# Designing a minibinder for an archaeal DUF116 domain-containing protein

Target, the DUF116 domain-containing protein (possibly one domain of it): MNESDHSSIMRVVKKLAKTKLSSLAIHKLEQIANMVGVEEQELFQLYVQAKNRSMIDSFAATAYNERVVLLPQCLRAKDCPAEIGKYGYECQQCGRCSVAKIMKLTKDLGYKGTFILPGGSLAQKILLELKPKASLGVACAKELILGSYLCEKVGIIGQGVELLKDGCINTVVDLNILKEALNVNVL

Starting binder: MKVYEKENGVMLIVEKPDYVFVGIFEEDSMETLTIDKDNEELFEEGERLAKEYGEEGKEYVKEIRNR

This is the structural model for those sequences.
């Protein structure tokens, strides 16, 4: 993809990220990728980046105790001892994976809660019941787009941090990127 | 490729060797048309569709038609 085509694709993706989200967002991105001849994953990632940018000032203005963090179950170690509770897996701080470090970081910052989710339906339950002002999700790009739609639908300020693409089992997140995203604050 | 914007949407026009793609992507809809370059009726439809985003897009489709 040449620089002229890349610039045009960025204009399209940024425009879509600024419009009100709909259930068609992934289908639109898939159609655009097919017609232009680029990988869907690239457009999903660009969309997430554009959406993050559009909401970052609002997120930064939100107090930590009004924010939740939604983590995917695939961050859990294979031998994770956690059992599932009302709002997802309950981390036991065993240290076998990055979840314990993330839980400590968010607790030290004063986040409202951090949740380890088996699936997207529990994300909706948490957002509707706890009604945080903002939510930061960790997931693959496609799931982050779905999460952005959910957040917008329920009036919650969203941010997303993409999982590293390697390691479909016990996937990982870049903890430096996640820490930077969690620390964002106007104060 | 060519990109045309409205407040609530975007149109793209992609020329390929044998066809032209016109796609309009808006908040609650998308509309796409593939114009085989040997089909005058599809070019007329494409010009009407592209005009939704202004005369420049319509004229671009017409320019391709007349090559």
């Amino acid at each position: 993809m040449n620089e002229s085509d890349h610039s045009s694709i960025m204009r399209v993706v940024k425009k879509l990220a600024k419009t009100k989200l709909s259930s068609l967002a992934i289908h639109k991105l898939e159609q655009i990728a097919n017609m232009v001849g680029v990988e869907e994953q690239e457009l999903f990632q660009l969309y997430v980046q554009a959406k993050n940018r559009s909401m970052i000032d609002s997120f930064a203005a939100t107090a930590y105790n009004e924010r939740v963090v939604l983590l995917p179950q695939c961050l859990r170690a294979k031998d994770c001892p956690a059992e599932i509770g009302k709002y997802g897996y309950e981390c036991q701080q065993c240290g076998r994976c990055s979840v314990a470090k993330i839980m400590k970081l968010t607790k030290d910052l004063g986040y409202k809660g951090t949740f380890i989710l088996p699936g997207g339906s529990l994300a909706q339950k948490i957002l509707l019941e706890l009604k945080p002002k903002a939510s930061l999700g960790v997931a693959c790009a496609k799931e982050l787009i779905l999460g952005s739609y959910l957040c917008e639908k329920v009036g919650i300020i969203g941010q997303g941090v993409e999982l590293l693409k390697d390691g479909c089992i016990n996937t990982v997140v870049d903890l430096n990127i996640l820490k930077e995203a969690l620390n964002v604050n106007v104060l | 490729m060519k990109v045309y914007e409205k407040e609530n949407g975007v149109m793209l026009i992609v020329e390929k060797p044998d066809y032209v793609f016109v796609g309009i992507f808006e908040e609650d809809s998308m509309e796409t048309l593939t114009i085989d370059k040997d089909n005058e009726e599809l070019f007329e439809e494409g010009e009407r569709l592209a005009k939704e985003y202004g005369e420049e897009g319509k004229e671009y489709v017409k320019e391709i038609r007349n090559r």

Every structure and binding outcome here comes from prediction, not measurement.

## 1. F25I

The starting binder is the first reference, the design to beat. Its F25, on strand 3, packs against target K28, Q31, I32 and M35. What does F25I do?

Computed binding goes down, and the change is dropped. The variant has no reliable placement on the target, so its contacts are unknown. Isoleucine is hydrophobic but probably covers less of this helical patch than the ring.

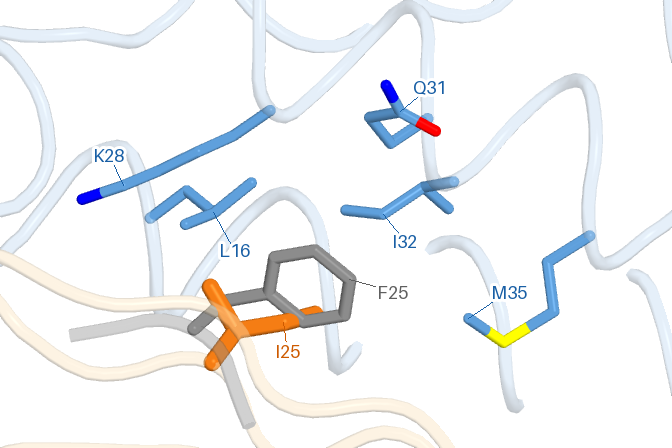
F25I near target L16, K28, Q31, I32 and M35, with the old side chain gray, the new one orange and target residues blue. In every panel, a dashed line is a polar contact in that particular model; the text goes by what most predictions agree on, which may be fewer bonds.

## 2. F25Q

What if F25Q offers those same four target residues an amide instead of the ring?

The predicted effect is negative, so F25 stays. No dependable binding geometry emerges. Glutamine may pay a price for shedding water against nonpolar target I32 and M35.

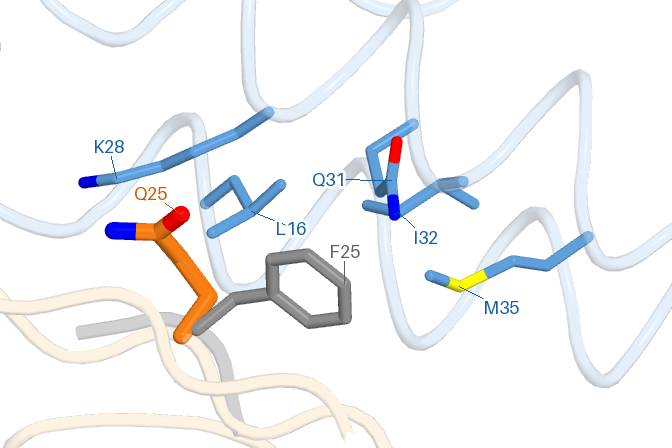
F25Q overlaid on the reference pose, with target L16, K28, Q31, I32 and M35.

## 3. G9Y

Binder G9, on strand 2, only grazes target K15. How does G9Y fare?

Predicted affinity is lower, and the reference stands. The binder's placement is uncertain. There may be too little room for a ring, or the backbone may need glycine's flexibility.

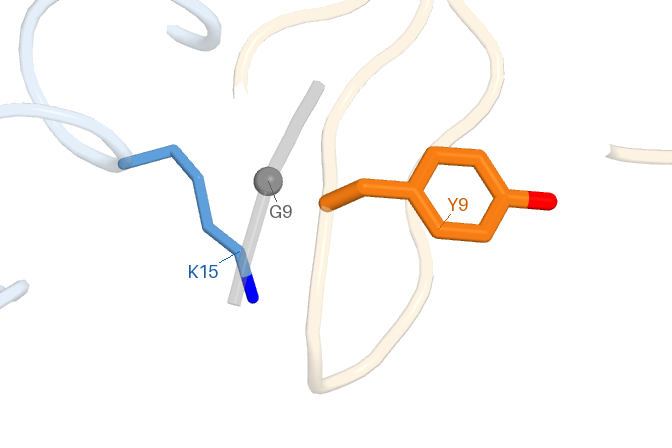
G9Y beside target K15.

## 4. E5Y and G9Q

On strand 1, binder E5 forms a salt bridge with target R11 and rests against K15, which binder G9 brushes. What follows from E5Y with G9Q?

The pair is computed to be unfavorable and is discarded. Its contacts cannot be trusted. Losing an acid beside two basic residues could be responsible, as could replacing the glycine again.

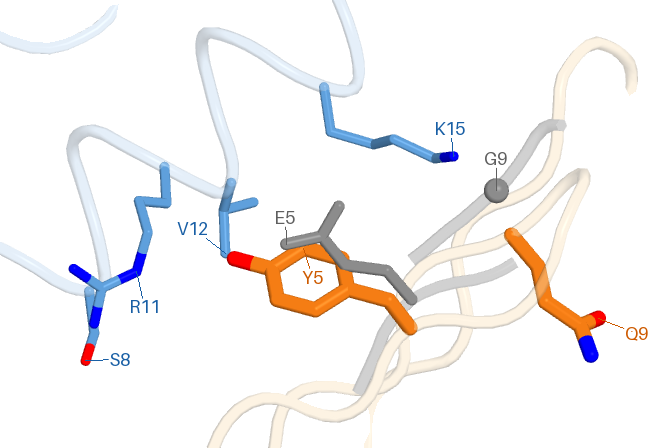
E5Y and G9Q with target S8, R11, V12 and K15.

## 5. V10E

Binder V10, on strand 2, sits against target V12 and K15. What is the effect of V10E?

The change is predicted to be deleterious, and V10 remains. The complex is not confidently modelled. Although glutamate could in principle pair with K15, burying its charge beside V12 probably costs more.

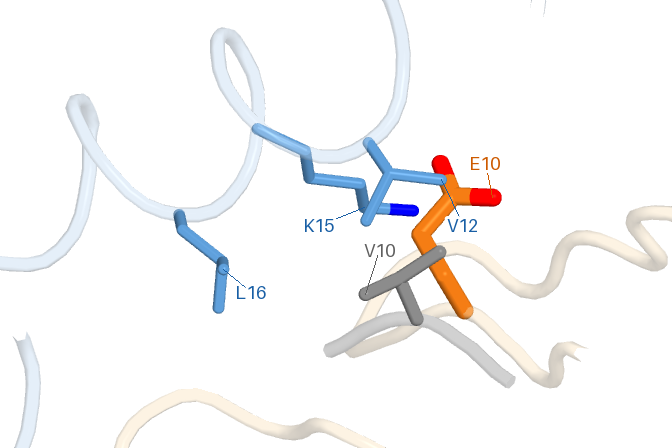
V10E near target V12, K15 and L16.

## 6. S29T

On strand 4, binder S29 lightly touches target L24 and K28. What happens with S29T?

Computed binding stays about level, leaving the reference as it is. T29 just reaches K28, so the added methyl group seems to find little to pack against.

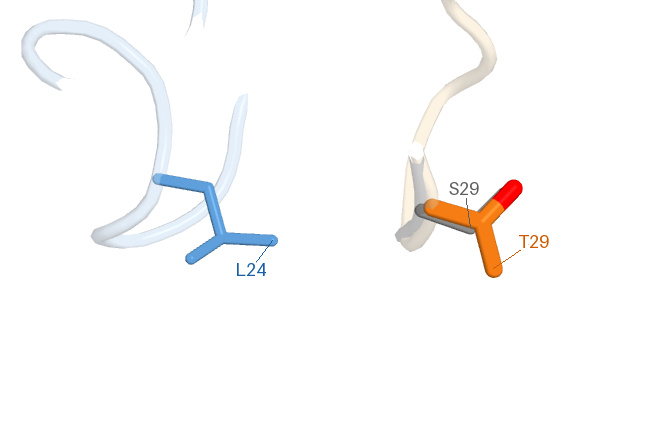
S29T beside target L24.

## 7. V10I

How does V10I, which adds one carbon, affect the binder's contact with target V12 and K15?

It is predicted to be neutral and is not adopted. I10 meets the same two residues. Together with V10E, this suggests that nonpolar character matters more here than exact size.

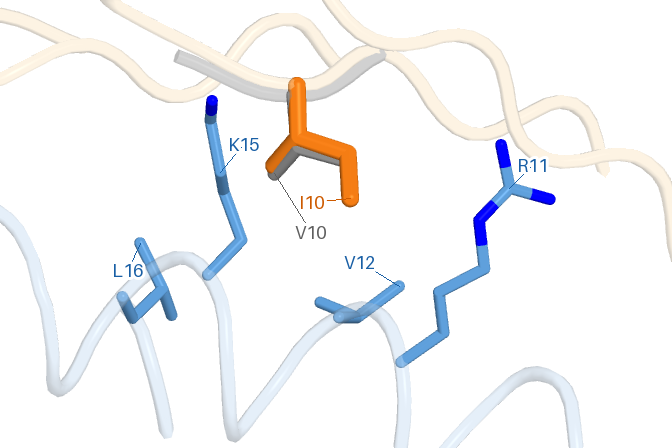
V10I with target R11, V12, K15 and L16.

## 8. F21P

Binder F21, on strand 3, leans on target M35. What does F21P bring?

Computed binding goes up, and this variant becomes the reference. P21 still touches M35. Binder L12 now packs against that methionine too, and binder K16 hydrogen bonds to its backbone. Proline often disrupts strands, but here removing the bulky ring may let neighbouring residues settle closer to the target.

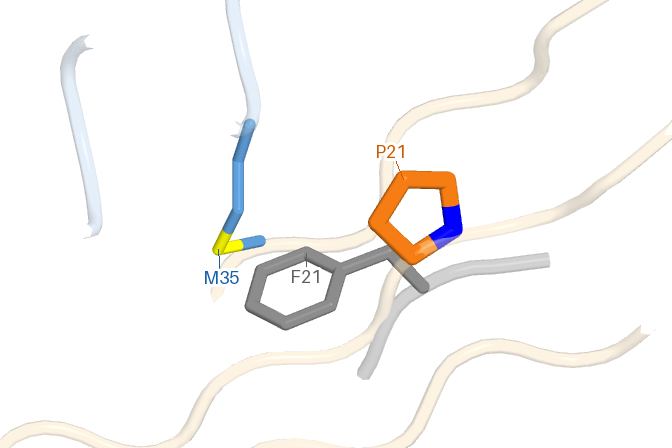
F21P beside target M35.

## 9. N8L and K16I

In the binder's loops, N8 skims target K15 and T19, while K16 hydrogen bonds to the backbone of target M35. How do N8L and K16I fare together?

Predicted affinity is much lower, and neither is kept. No trustworthy arrangement is found. Isoleucine cannot make lysine's side-chain hydrogen bond, a plausible cause, though N8L may contribute.

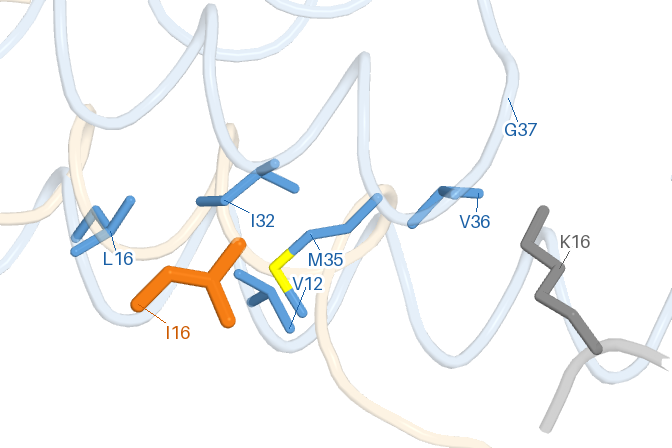
K16I overlaid on the reference pose, near target residues including M35, V36 and G37.

## 10. F25G

Binder F25 still lies against target K28, Q31, I32 and M35. What comes of F25G?

The predicted effect is strongly negative, so the reference holds. The binder has no convincing placement. Glycine removes the side chain and may also loosen the strand. All three replacements point to a need for a broad hydrophobic surface.

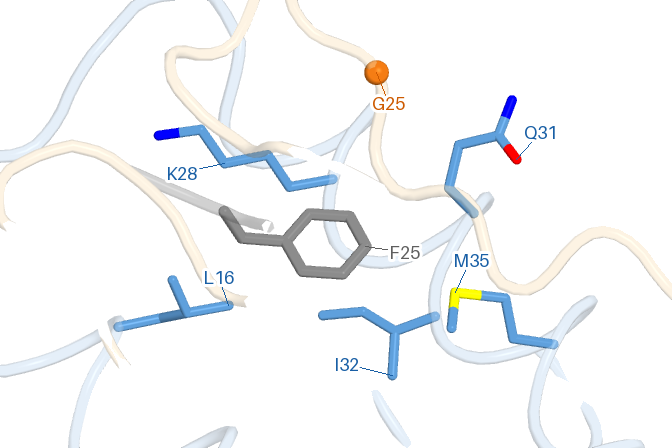
F25G superimposed on the reference pose, with target L16, K28, Q31, I32 and M35.

## 11. E7I and F25I

Binder loop residue E7 makes a backbone hydrogen bond to target K15, and binder F25 covers the patch around target I32. What do E7I and F25I do together?

Computed binding goes down sharply, and both are dropped. New contacts cannot be assigned. F25I was unfavorable alone in the starting binder and probably contributes here, while the share of E7I is unknown.

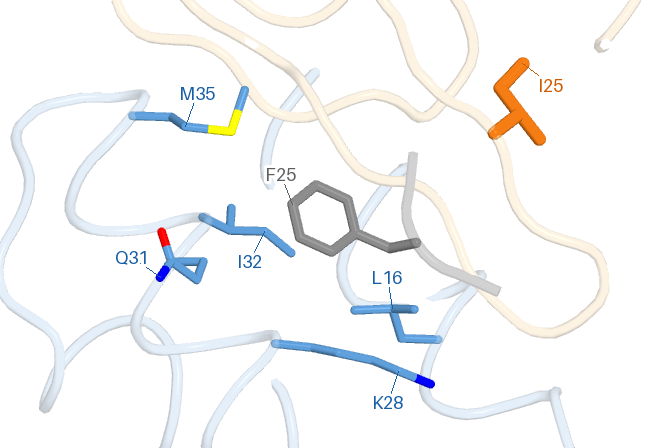
F25I overlaid on the reference pose, with target L16, K28, Q31, I32 and M35.

## 12. E5D and L12I

Binder E5 pairs with target R11, and binder L12, on strand 2, contacts target M35. What is the result of E5D with L12I?

The combination is computed to be highly unfavorable and is rejected. The bound geometry is uncertain. Both changes preserve chemical class, so shape probably matters: aspartate may fall short of R11, or isoleucine's branching may fit poorly against M35.

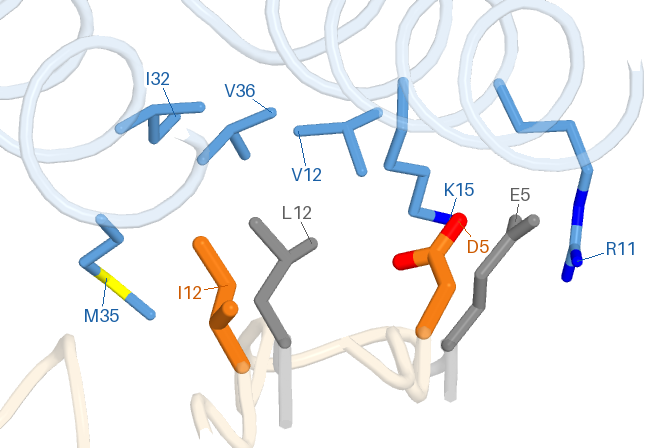
L12I and E5D on the reference pose, with target residues including R11, K15, I32 and M35.

## 13. V14W and K16H

On strand 2, binder V14 makes glancing contact with target M35, whose backbone accepts a hydrogen bond from binder K16. How do V14W and K16H perform?

They are predicted to be severely deleterious, and the reference is unchanged. No reliable complex results. Tryptophan may crowd the site, or histidine may lack lysine's reach. Neither trial at position 16 isolates its role.

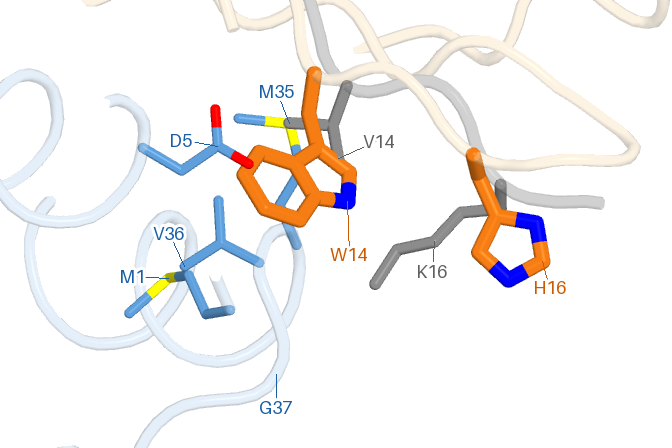
V14W and K16H with target M1, D5, M35, V36 and G37.

## 14. E7D and L12R

Binder E7 bonds through its backbone to target K15, and binder L12 rests on target M35. What happens with E7D and L12R?

Predicted affinity is far lower, so both are set aside. The binder cannot be placed with confidence. A charged arginine at a nonpolar contact is the likelier cause, although aspartate could reshape the loop.

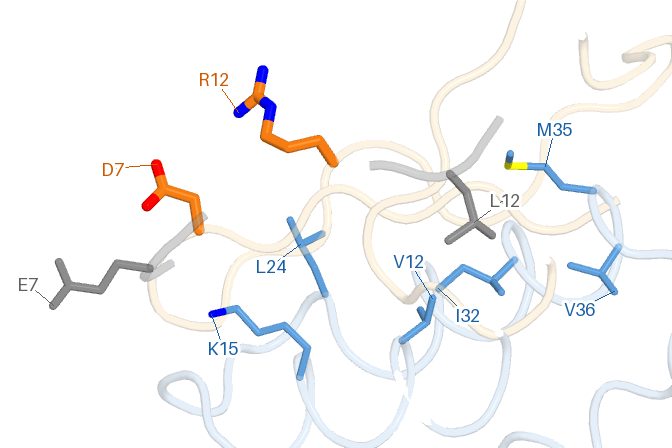
L12R and E7D on the reference pose, with target residues including K15, I32 and M35.

## 15. N39D

Binder N39 lies in a loop and has no lasting contact with the target. What does N39D do?

The predicted effect is positive, and N39D joins F21P in the reference. D39 has no steady contact either. Elsewhere, binder E5 gains a salt bridge with target K15, and binder M1 loses its packing against target D5. Extra negative charge may suit this lysine-rich site, but no direct contact of D39 explains the result.

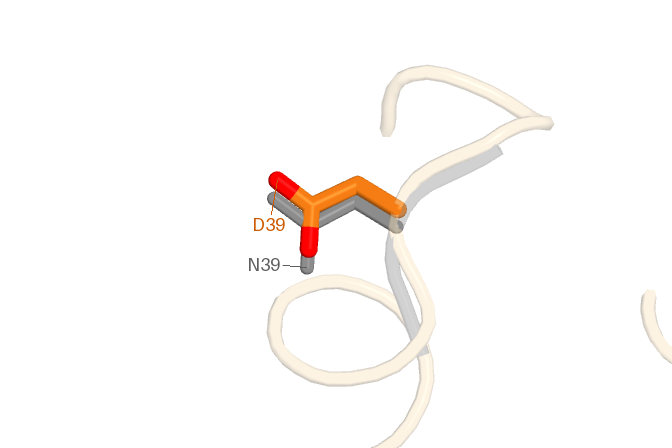
N39D, with no target residue near enough to show.

## 16. S29A and T32V

On strand 4, binder S29 brushes target L24 and K28, and binder T32 packs against target Q31. What follows from S29A with T32V?

Computed binding goes down steeply, and neither change is retained. The modelled contacts are unreliable. Each change removes a hydroxyl group, and valine may be a poor partner for polar Q31, but the two effects cannot be separated.

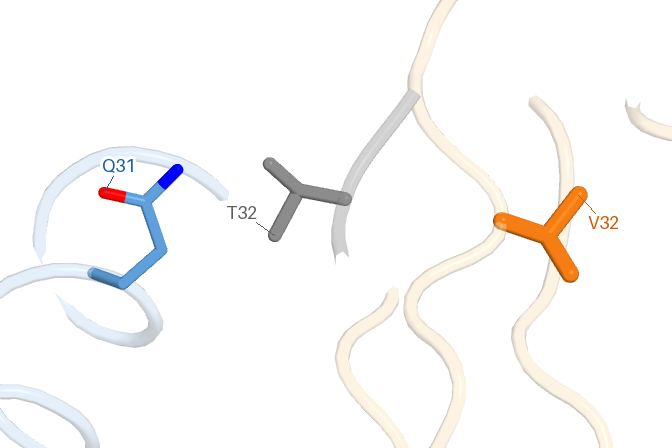
T32V superimposed on the reference pose, beside target Q31.

## 17. E26L

Binder E26, on strand 3, makes a backbone hydrogen bond to target K28. How does E26L fare?

The change is computed to be unfavorable, so E26 stays. L26 keeps the backbone bond, but the salt bridge between binder E5 and target K15 disappears. Removing an acid may weaken the attraction to this basic surface.

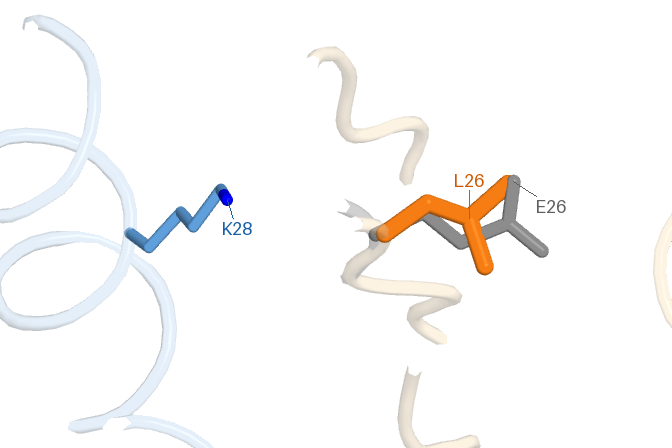
E26L beside target K28.

## 18. T32E and G57A

Binder T32 touches target Q31, while binder G57, in helix 2, has no persistent target contact. What do T32E and G57A do together?

Predicted affinity is higher, and both enter the reference. E32 hydrogen bonds to Q31 and packs against target M35, while A57 makes no steady contact. Binder M1 regains target D5, binder N8 meets target K20, and binder D28 hydrogen bonds to target S23.

In exchange, binder F25 leaves target M35, binder K16 loses a bond to the backbone of target V36, and binder E27 loses its backbone bond to target K28. Glutamate's reach and polarity may explain the gain, but alanine could also stabilize the helix.

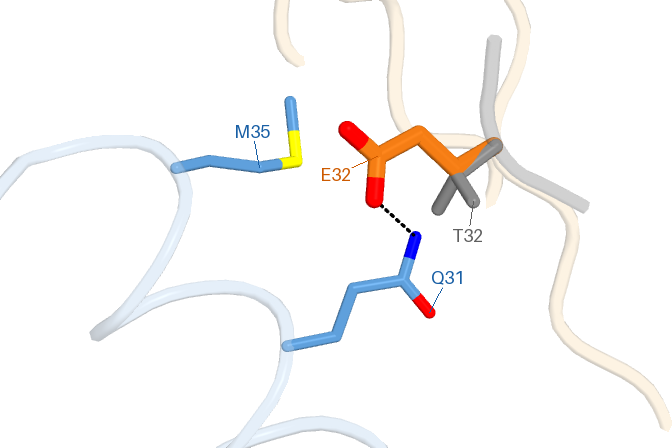
T32E with target Q31 and M35.

## What the predictions favor

The best design carries F21P, T32E, N39D and G57A. Its interface is confidently modelled, and its predicted affinity is far higher than the starting binder's.

Final binder: MKVYEKENGVMLIVEKPDYVPVGIFEEDSMEELTIDKDDEELFEEGERLAKEYGEEAKEYVKEIRNR

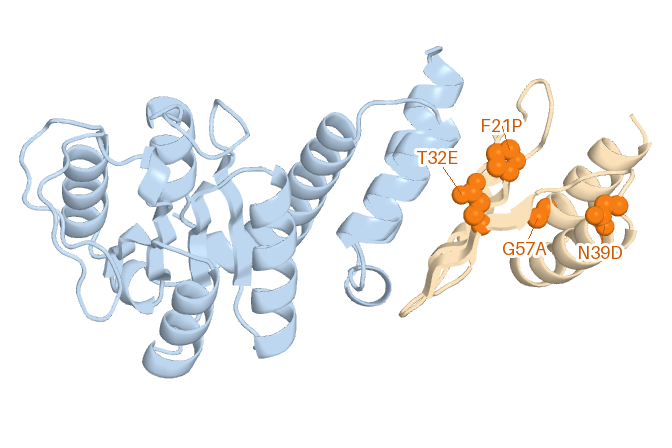
The final complex, with the target pale blue, the binder pale orange and side chains that differ from the start as orange spheres.

The predictions favor a binder whose strands lay nonpolar side chains against the target's helices. The clearest preference is for phenylalanine at binder position 25, against target K28, Q31 and I32. Position 10 accepts valine or isoleucine beside target V12. Near target M35, proline is preferred to phenylalanine at position 21, with binder L12 and V14 supplying packing and K16 reaching the target backbone. Binder M1 and V3 cover the area around target S8 but remain untested.

Around this core, the predictions favor acids: binder E5 facing target R11 and K15, E26 near target K28, and D39 outside the direct interface. Binder E32 appears to suit target Q31, though it is tested only alongside A57.

They argue against shrinking binder F25, putting an acid at position 10, enlarging G9 or trading E26 for leucine. Replacing binder E5, E7, L12 or K16 also looks risky for computed binding, although that evidence comes only from paired changes.